Substitutions in an antibody Fv modelled against an Archangium TlpA-family protein

The target is a TlpA disulfide reductase family protein from Archangium, possibly a single domain of it.

Target sequence: MVLTFWAPWCGVCKAEASTLSALQGTVGGSAHVLSVAVAYEDEEDVCRFAREHSVDYPVLLGSEELRRAYGVEQFPTTFFVSSEGRLERAAVGYTTRLGLLWRMWL

The starting Fv, numbered sequentially along each chain: VH: QVQLQQSGPELVKPGVSVKISCKASGYIFTNFNIYWVKQRPGQGLEWIGWILPFNGNTKYNEKFKGKATLTADTSSSTASMQLSSLTSEDSAVYFCAREQKYTKFYWGQGTSVTVSS VL: DIVLTQSPASLAVSLGQRATISCRASESYDDEDSDYLNWYQQKPGQPPKLLIYRASRLHSGIPARFSGSGSRTDFTLTINPVEADDVATYYCQQLYFDILTFGSGTKLEIK

A model of the two together, with the target as the first chain:
């Protein structure tokens, strides 16, 4: 599973939205994209981002507490999560679809 | 904390080019668009364009295509705007800005450019 | 592209009276009751200062005599009562699809 933390005002997050949508389509049912929006003032900011950037992967509304619990200080931050629920890897910043696939297989 | 420190005032002759800079600190420079805004004396605010330093992608207001060129140097965390073929219409204060929250911005202090013969 | 039209271009108001400034967007990017419009105050030699965001939300540290209303294409900034410190130019602003748009500006003076 790919778990990404993002903010609606982050330029790289805007660029990454299409990469995450493509990854969702590539990996199929055995691995999934899950995103956590943080650092927003209210839900409409997240909804507007999703419309403007054609987000089609799941979006969870995160909290500042959840952000801190994962140690996320910069956006975007992507975690690679095993089938057993362990955090195996992290990437800060933009990652191409191929870079995400490569890190999922290592 | 996020800070945008702009270069000092420029006094230049018509027909030359000028490059003004915006040094960023307090965040991952590559991750956020830098917006540029023009304000002529006694006039309104005009958006020039933005650059995403991560990949160099830009978007320009059509009015400023061919006039402004946006670049970013990730090693120095500095965004720059070059203004070419200067005329008196280019005399203005130029701001850099970064999105703070959705639709809210951090602003640089402004750089005055004066084009005089 | 969206064009933000402000009216009036200039306004002279007595101390203690109400000032009303309007901003009209040429189109709406959102077919809901969109309220993504900001109001800025700018004094000479300074960058713009945020007053109101999301049409009606008062930014931290801004006096309650500033208020905003509207949605979609028609927005209003109200200053009531007007004080001497309010002499400035006021701009509406939107950001849609990373296109940053400002209104034409309204200069407020005390008469």
């Amino acid at each position: 599973m790919v778990l990404t933390f993002w903010a609606p005002w982050c330029g790289v997050c805007k660029a990454e939205a299409s990469t995450l949508s493509a990854l969702q389509g590539t990996v199929g049912g055995s691995a999934h994209v899950l995103s956590v929006a943080v650092a927003y003032e209210d839900e409409e900011d997240v909804c507007r981002f999703a419309r403007e950037h054609s987000v089609d992967y799941p979006v969870l509304l995160g909290s500042e507490e959840l952000r801190r619990a994962y140690g996320v200080e910069q956006f975007p931050t992507t975690f690679f999560v095993s089938s057993e629920g362990r955090l195996e890897r992290a990437a800060v910043g933009y990652t191409t679809r191929l870079g995400l696939l490569w890190r999922m297989w290592l | 904390q996020v800070q945008l420190q702009q270069s000092g005032p420029e006094l230049v002759k018509p027909g030359v080019s000028v490059k003004i800079s915006c040094k960023a600190s307090g965040y991952i420079f590559t991750n956020f668009n830098i917006y540029w805004v023009k304000q002529r004396p006694g006039q309104g605010l005009e958006w020039i364009g933005w650059i995403l330093p991560f990949n160099g992608n830009t978007k320009y207001n059509e009015k400023f295509k061919g006039k402004a060129t946006l670049t970013a140097d990730t090693s120095s965390s500095t965004a720059s705007m070059q203004l070419s073929s200067l005329t008196s219409e280019d005399s203005a204060v130029y701001f850099c800005a970064r999105e703070q929250k959705y639709t809210k911005f951090y602003w640089g202090q402004g750089t005055s450019v004066t084009v005089s013969s | 592209d969206i064009v933000l039209t402000q009216s009036p271009a200039s306004l002279a108001v007595s101390l203690g009276q109400r000032a009303t400034i309007s901003c009209r967007a040429s189109e709406s990017y959102d077919d809901e009751d969109s309220d993504y419009l900001n109001w800025y105050q700018q004094k000479p030699g300074q960058p713009p200062k945020l007053l109101i965001y999301r049409a009606s939300r008062l930014h931290s540290g801004i006096p309650a005599r500033f208020s905003g209303s509207g949605s979609r294409t028609d927005f209003t900034l109200t200053i009531n009562p007007v004080e001497a410190d309010d002499v400035a130019t006021y701009y509406c602003q939107q950001l849609y699809f990373d296109i940053l748009t400002f209104g034409s500006g309204t200069k407020l003076e005390i008469k």

The site takes in the target's Pro8 to Ala15 segment, a largely charged stretch from Ala39 to His53, and loop residues Gln74, Phe75 and Tyr94. All structures and binding changes here come from computation, and none has been measured in the lab. Each mutant is built on and compared with the incumbent, the best design so far.

For heavy-chain Gln100→Pro, Tyr102→Phe and Lys104→Pro together, predicted binding is lower. Tyr102 originally rests against target Asp45, while the other two make little or no contact. The mutant cannot be placed reliably. Two prolines may distort CDR-H3, but their effect is inseparable from the loss of the tyrosine hydroxyl.

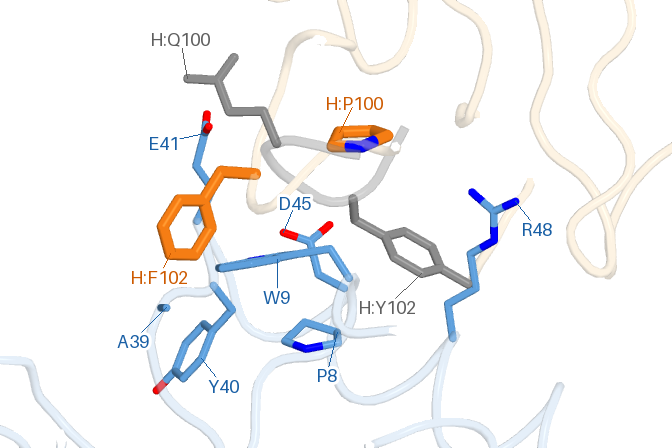
Heavy-chain Tyr102→Phe and Gln100→Pro overlaid on the earlier pose near target Trp9 and Asp45, with old side chains gray, new ones orange and target residues blue. Dashes in these pictures mark polar contacts in a single prediction; the text goes by what most predictions agree on, which may be fewer bonds.

Following heavy-chain Ile28→Lys with light-chain Tyr36→Val and Asp98→Arg, the Fv is predicted to bind far more weakly. In the incumbent, Ile28 meets target Gln74, Tyr36 hydrogen-bonds to target Glu44 and Asp45, and Asp98 pairs with target Lys14. No dependable pose emerges. Valine cannot make those side-chain hydrogen bonds, and arginine would face a like charge, so either could contribute.

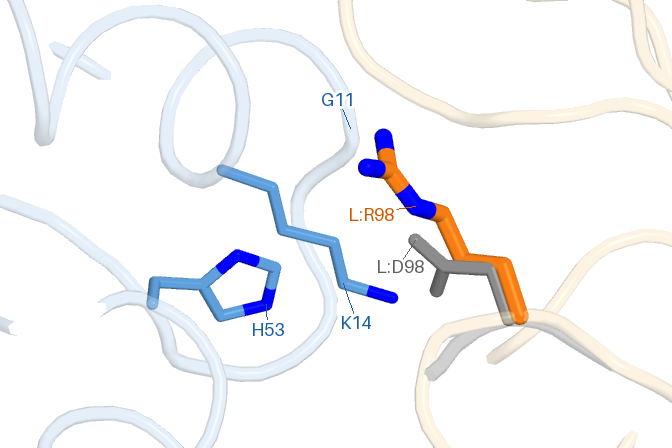
Light-chain Asp98→Arg overlaid on the earlier pose near target Lys14 and His53.

When introduced alone, heavy-chain Lys104→Arg improves predicted binding. The CDR-H3 lysine has no stable contact, whereas arginine forms a salt bridge with target Glu41, probably helped by its broad guanidinium group. Light-chain Arg54 and Arg57 lose their bridges to target Asp45 and Glu41 respectively, but the exchange appears favorable. This mutant becomes the incumbent.

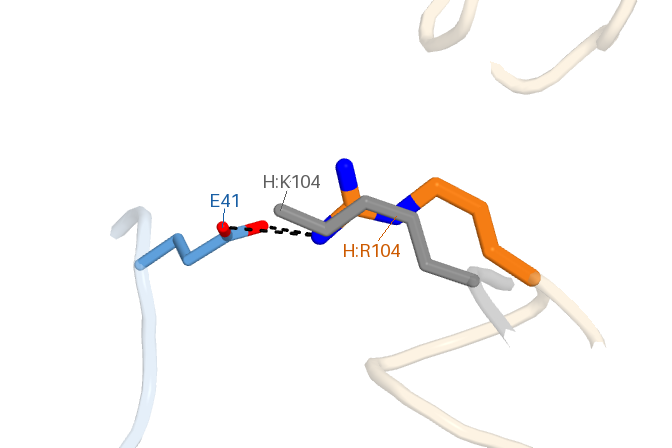
Heavy-chain Lys104→Arg with target Glu41.

What heavy-chain Phe54→Val produces is essentially unaltered binding in the model. The CDR-H2 phenylalanine lies against target Val12 and Tyr94, and valine keeps only Tyr94. The ring's contact with Val12 therefore seems dispensable. The incumbent stays.

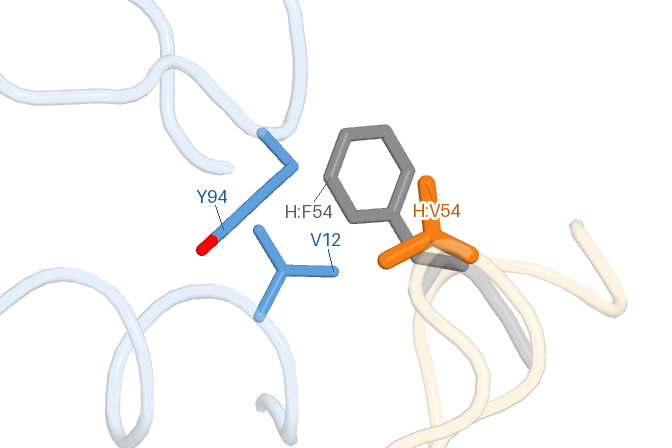
Heavy-chain Phe54→Val with target Val12 and Tyr94.

Heavy-chain Asn33→Ser, Phe54→Val and Arg104→Ser together are predicted to bind more loosely than the incumbent. Ser33 only grazes target Gly11, as asparagine does, and Val54 again keeps just target Tyr94. Ser104 gives up the bridge to target Glu41, and other heavy-chain contacts with target Trp9, Cys10 and Gly11 fade. Since Val54 alone is neutral, the lost bridge is a likely contributor.

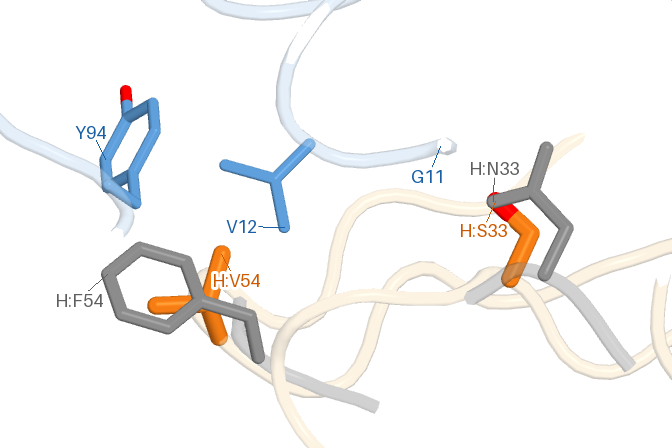
Heavy-chain Phe54→Val and Asn33→Ser with target Gly11, Val12 and Tyr94.

For heavy-chain Asn33→Met with Glu99→Trp, predicted binding is much lower. Asn33 contributes little contact, but Glu99 lies against target Trp9 and pairs with target Lys14. The mutant's placement is uncertain. Tryptophan removes the charge and both substitutions add bulk, which may crowd this segment.

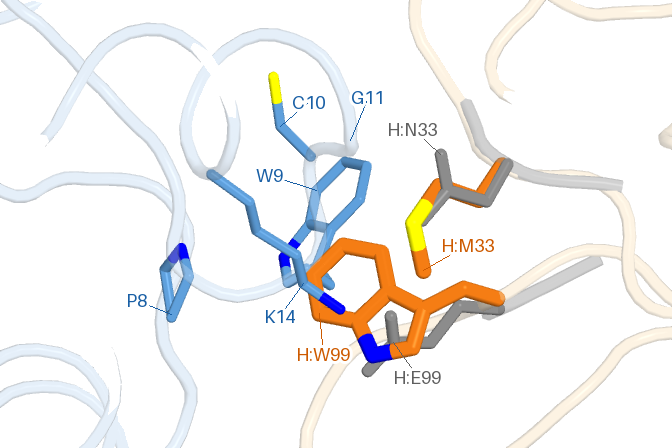
Heavy-chain Glu99→Trp and Asn33→Met overlaid on the earlier pose near target Trp9, Gly11 and Lys14.

Following light-chain Tyr36→Trp, the Fv is expected to bind more weakly. Tryptophan still covers target Glu44, Asp45 and Arg48, but loses the tyrosine's hydrogen bonds to the Glu44 and Asp45 backbone and to the Asp45 side chain. Some heavy-chain contacts also slip, and light-chain Asp98 ends up near the like-charged target Glu52. This CDR-L1 position seems to need the phenolic hydroxyl as well as a ring.

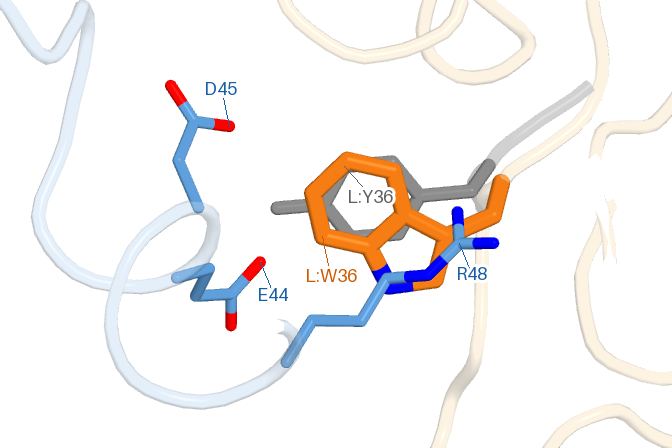
Light-chain Tyr36→Trp with target Glu44, Asp45 and Arg48.

When introduced into the incumbent, heavy-chain Thr103→Tyr impairs modelled binding. Threonine just reaches target Arg48, and tyrosine settles against it. However, neighboring heavy-chain Tyr102 shifts toward target Glu41, losing its contacts with target Pro8 and Asp45 and its hydrogen bond to Arg48. The new ring apparently costs more next door than it gains.

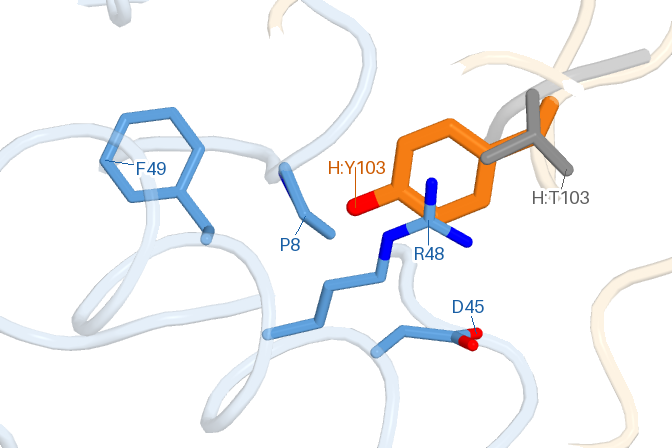
Heavy-chain Thr103→Tyr with target Pro8, Asp45, Arg48 and Phe49.

What heavy-chain Asn33→His and Phe54→Tyr produce together is tighter predicted binding. Histidine turns a glancing contact with target Gly11 into packing against Gly11 and Lys14. Tyrosine keeps the phenylalanine's contacts with target Val12 and Tyr94 and adds a hydrogen bond to the Tyr94 backbone. Either or both could explain the gain, and the pair is carried forward.

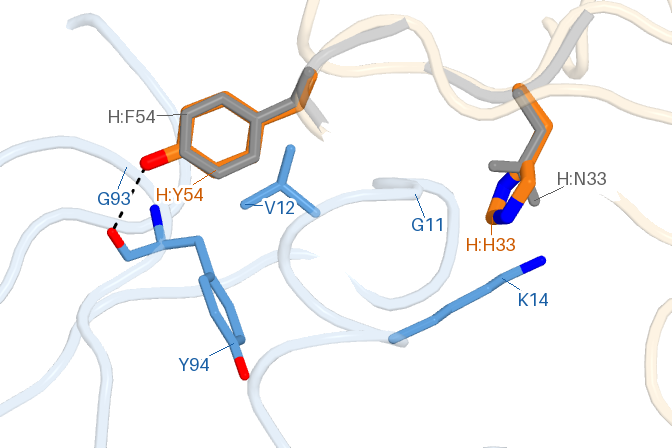
Heavy-chain Phe54→Tyr and Asn33→His with target Gly11, Val12, Lys14 and Tyr94.

Heavy-chain Lys101→Ser with Arg104→Phe probably binds more loosely than the incumbent, by the model's estimate. Position 101 has only marginal contacts either way. Phe104 finds no stable partner in place of the bridge to target Glu41, and heavy-chain Tyr102 leaves target Pro8 and Asp45. Removing two positive charges beside an acidic patch plausibly accounts for the drop.

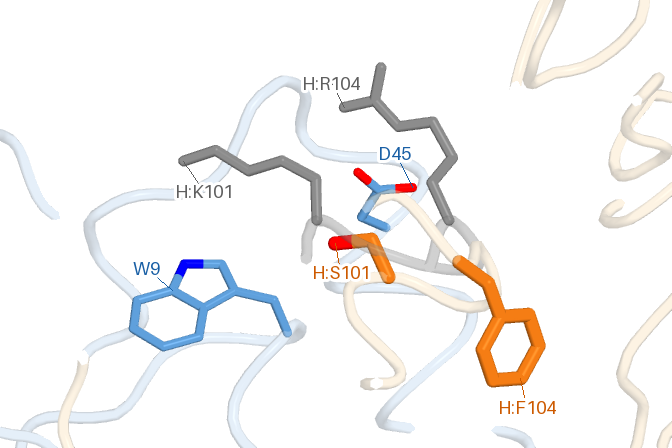
Heavy-chain Lys101→Ser and Arg104→Phe near target Trp9 and Asp45, with the old binder overlaid on the new pose.

For heavy-chain Thr30→Arg with Phe32→His, computed binding is far lower. In the incumbent, Thr30 skims target Val12 and Phe32 sits against target Trp9 and Cys10. The mutant has no trustworthy pose. A long charged side chain and a more polar ring may both be poor matches for this nonpolar patch.

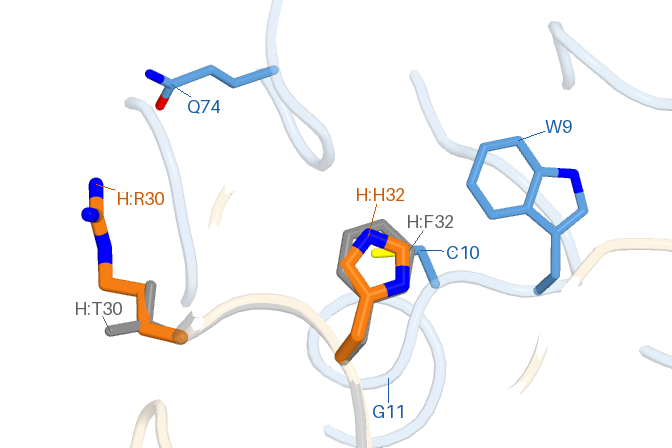
Heavy-chain Phe32→His and Thr30→Arg overlaid on the earlier pose near target Trp9, Cys10 and Gln74.

Following heavy-chain Ile28→Leu, Glu99→Ile and Tyr102→Arg, the Fv is predicted to bind much more weakly. The change beside target Gln74 is conservative. The others remove an acid paired with target Lys14 and a ring lying against target Pro8, Asp45 and Arg48. These are the likelier causes, though no reliable complex is available to check.

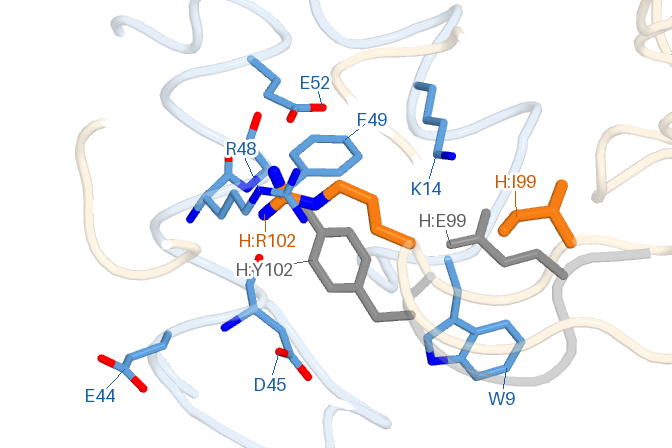
Heavy-chain Tyr102→Arg and Glu99→Ile overlaid on the earlier pose near target Trp9, Lys14, Asp45 and Arg48.

When introduced together, heavy-chain Tyr35→Asn and light-chain Asp98→Tyr severely impair predicted binding. Both original residues meet target Lys14, Tyr35 lightly and Asp98 through a salt bridge. The new pose is uncertain. A neutral tyrosine cannot replace that charge pair, and shrinking Tyr35 may also weaken support for the binding loops.

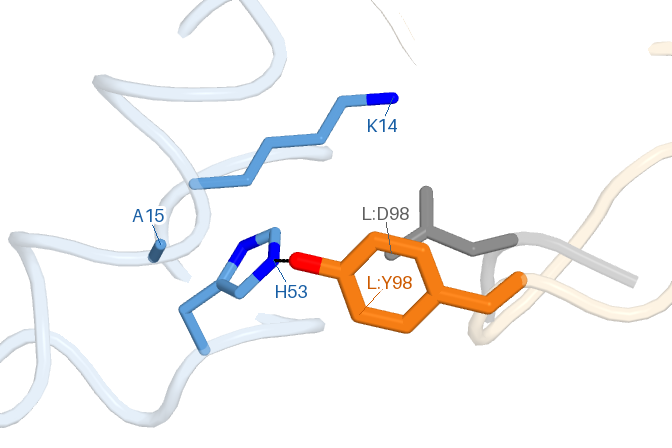
Light-chain Asp98→Tyr with target Lys14, Ala15 and His53.

What heavy-chain Phe32→Ile and Gln100→Lys with light-chain Leu95→Phe produce is tighter modelled binding. Ile32 keeps target Trp9 but loses Cys10, and Lys100 brushes Trp9 just as glutamine does. Phe95 retains the backbone hydrogen bond to target Arg48. These contacts do not explain the gain, and all three substitutions enter the incumbent together.

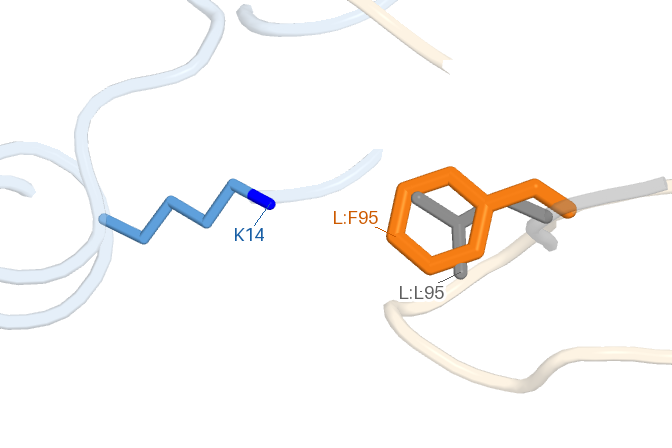
Light-chain Leu95→Phe with target Lys14.

Light-chain Glu32→Tyr is probably indistinguishable from the incumbent in predicted binding. Glutamate only grazes target Glu44 and Arg51, and tyrosine makes no lasting contact. The position appears peripheral, and the substitution is not kept.

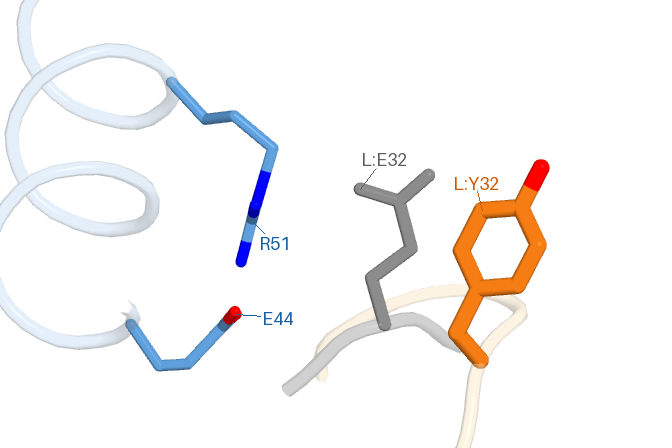
Light-chain Glu32→Tyr with target Glu44 and Arg51.

For heavy-chain Leu52→Arg and Tyr54→Trp with light-chain Asp98→Thr, predicted binding is much lower, and the Fv cannot be placed with confidence. Arginine brings charge where leucine covers target Gly11 and Val12, tryptophan lacks the hydroxyl suited to the target Tyr94 backbone, and threonine cannot form the bridge to target Lys14. Any of these could contribute.

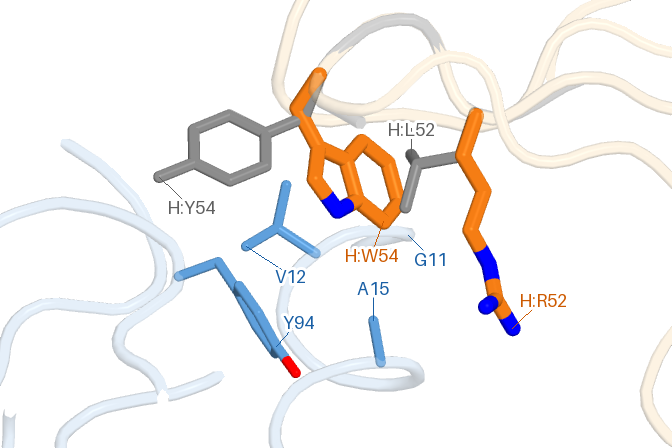
Heavy-chain Leu52→Arg and Tyr54→Trp overlaid on the earlier pose near target Gly11, Val12 and Tyr94.

The best design carries heavy-chain Phe32→Ile, Asn33→His, Phe54→Tyr, Gln100→Lys and Lys104→Arg, plus light-chain Leu95→Phe. It is predicted to bind far better than the starting Fv, with moderate confidence in the modelled interface.

Final sequence: VH: QVQLQQSGPELVKPGVSVKISCKASGYIFTNIHIYWVKQRPGQGLEWIGWILPYNGNTKYNEKFKGKATLTADTSSSTASMQLSSLTSEDSAVYFCAREKKYTRFYWGQGTSVTVSS VL: DIVLTQSPASLAVSLGQRATISCRASESYDDEDSDYLNWYQQKPGQPPKLLIYRASRLHSGIPARFSGSGSRTDFTLTINPVEADDVATYYCQQFYFDILTFGSGTKLEIK

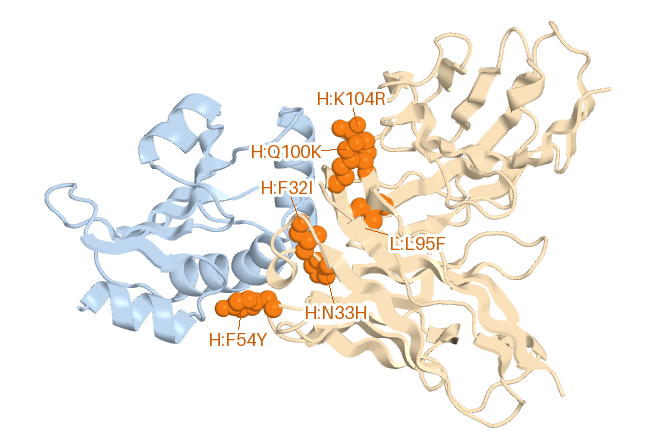
The whole final complex, with the target pale blue, the Fv pale orange and side chains that differ from the start as orange spheres.

Against this target, the predictions favor matched charges and well-placed hydrogen bonds. The clearest single-substitution evidence supports heavy-chain Arg104 opposite target Glu41 and light-chain Tyr36 against target Glu44, Asp45 and Arg48. Acids at heavy-chain 99 and light-chain 98 appear to suit target Lys14. Every mutant replacing either has much weaker predicted binding, although each also carries other changes.

Around target Trp9 to Val12, the predictions favor nonpolar side chains at heavy-chain 32 and 52, with the His33 and Tyr54 pair extending contact to target Lys14 and Tyr94. Heavy-chain Tyr102 is best kept against target Pro8, Asp45 and Arg48, with a small neighbor at 103. They argue against prolines in CDR-H3, added charge on the nonpolar patch, and larger rings that sacrifice a hydrogen bond or displace a neighbor.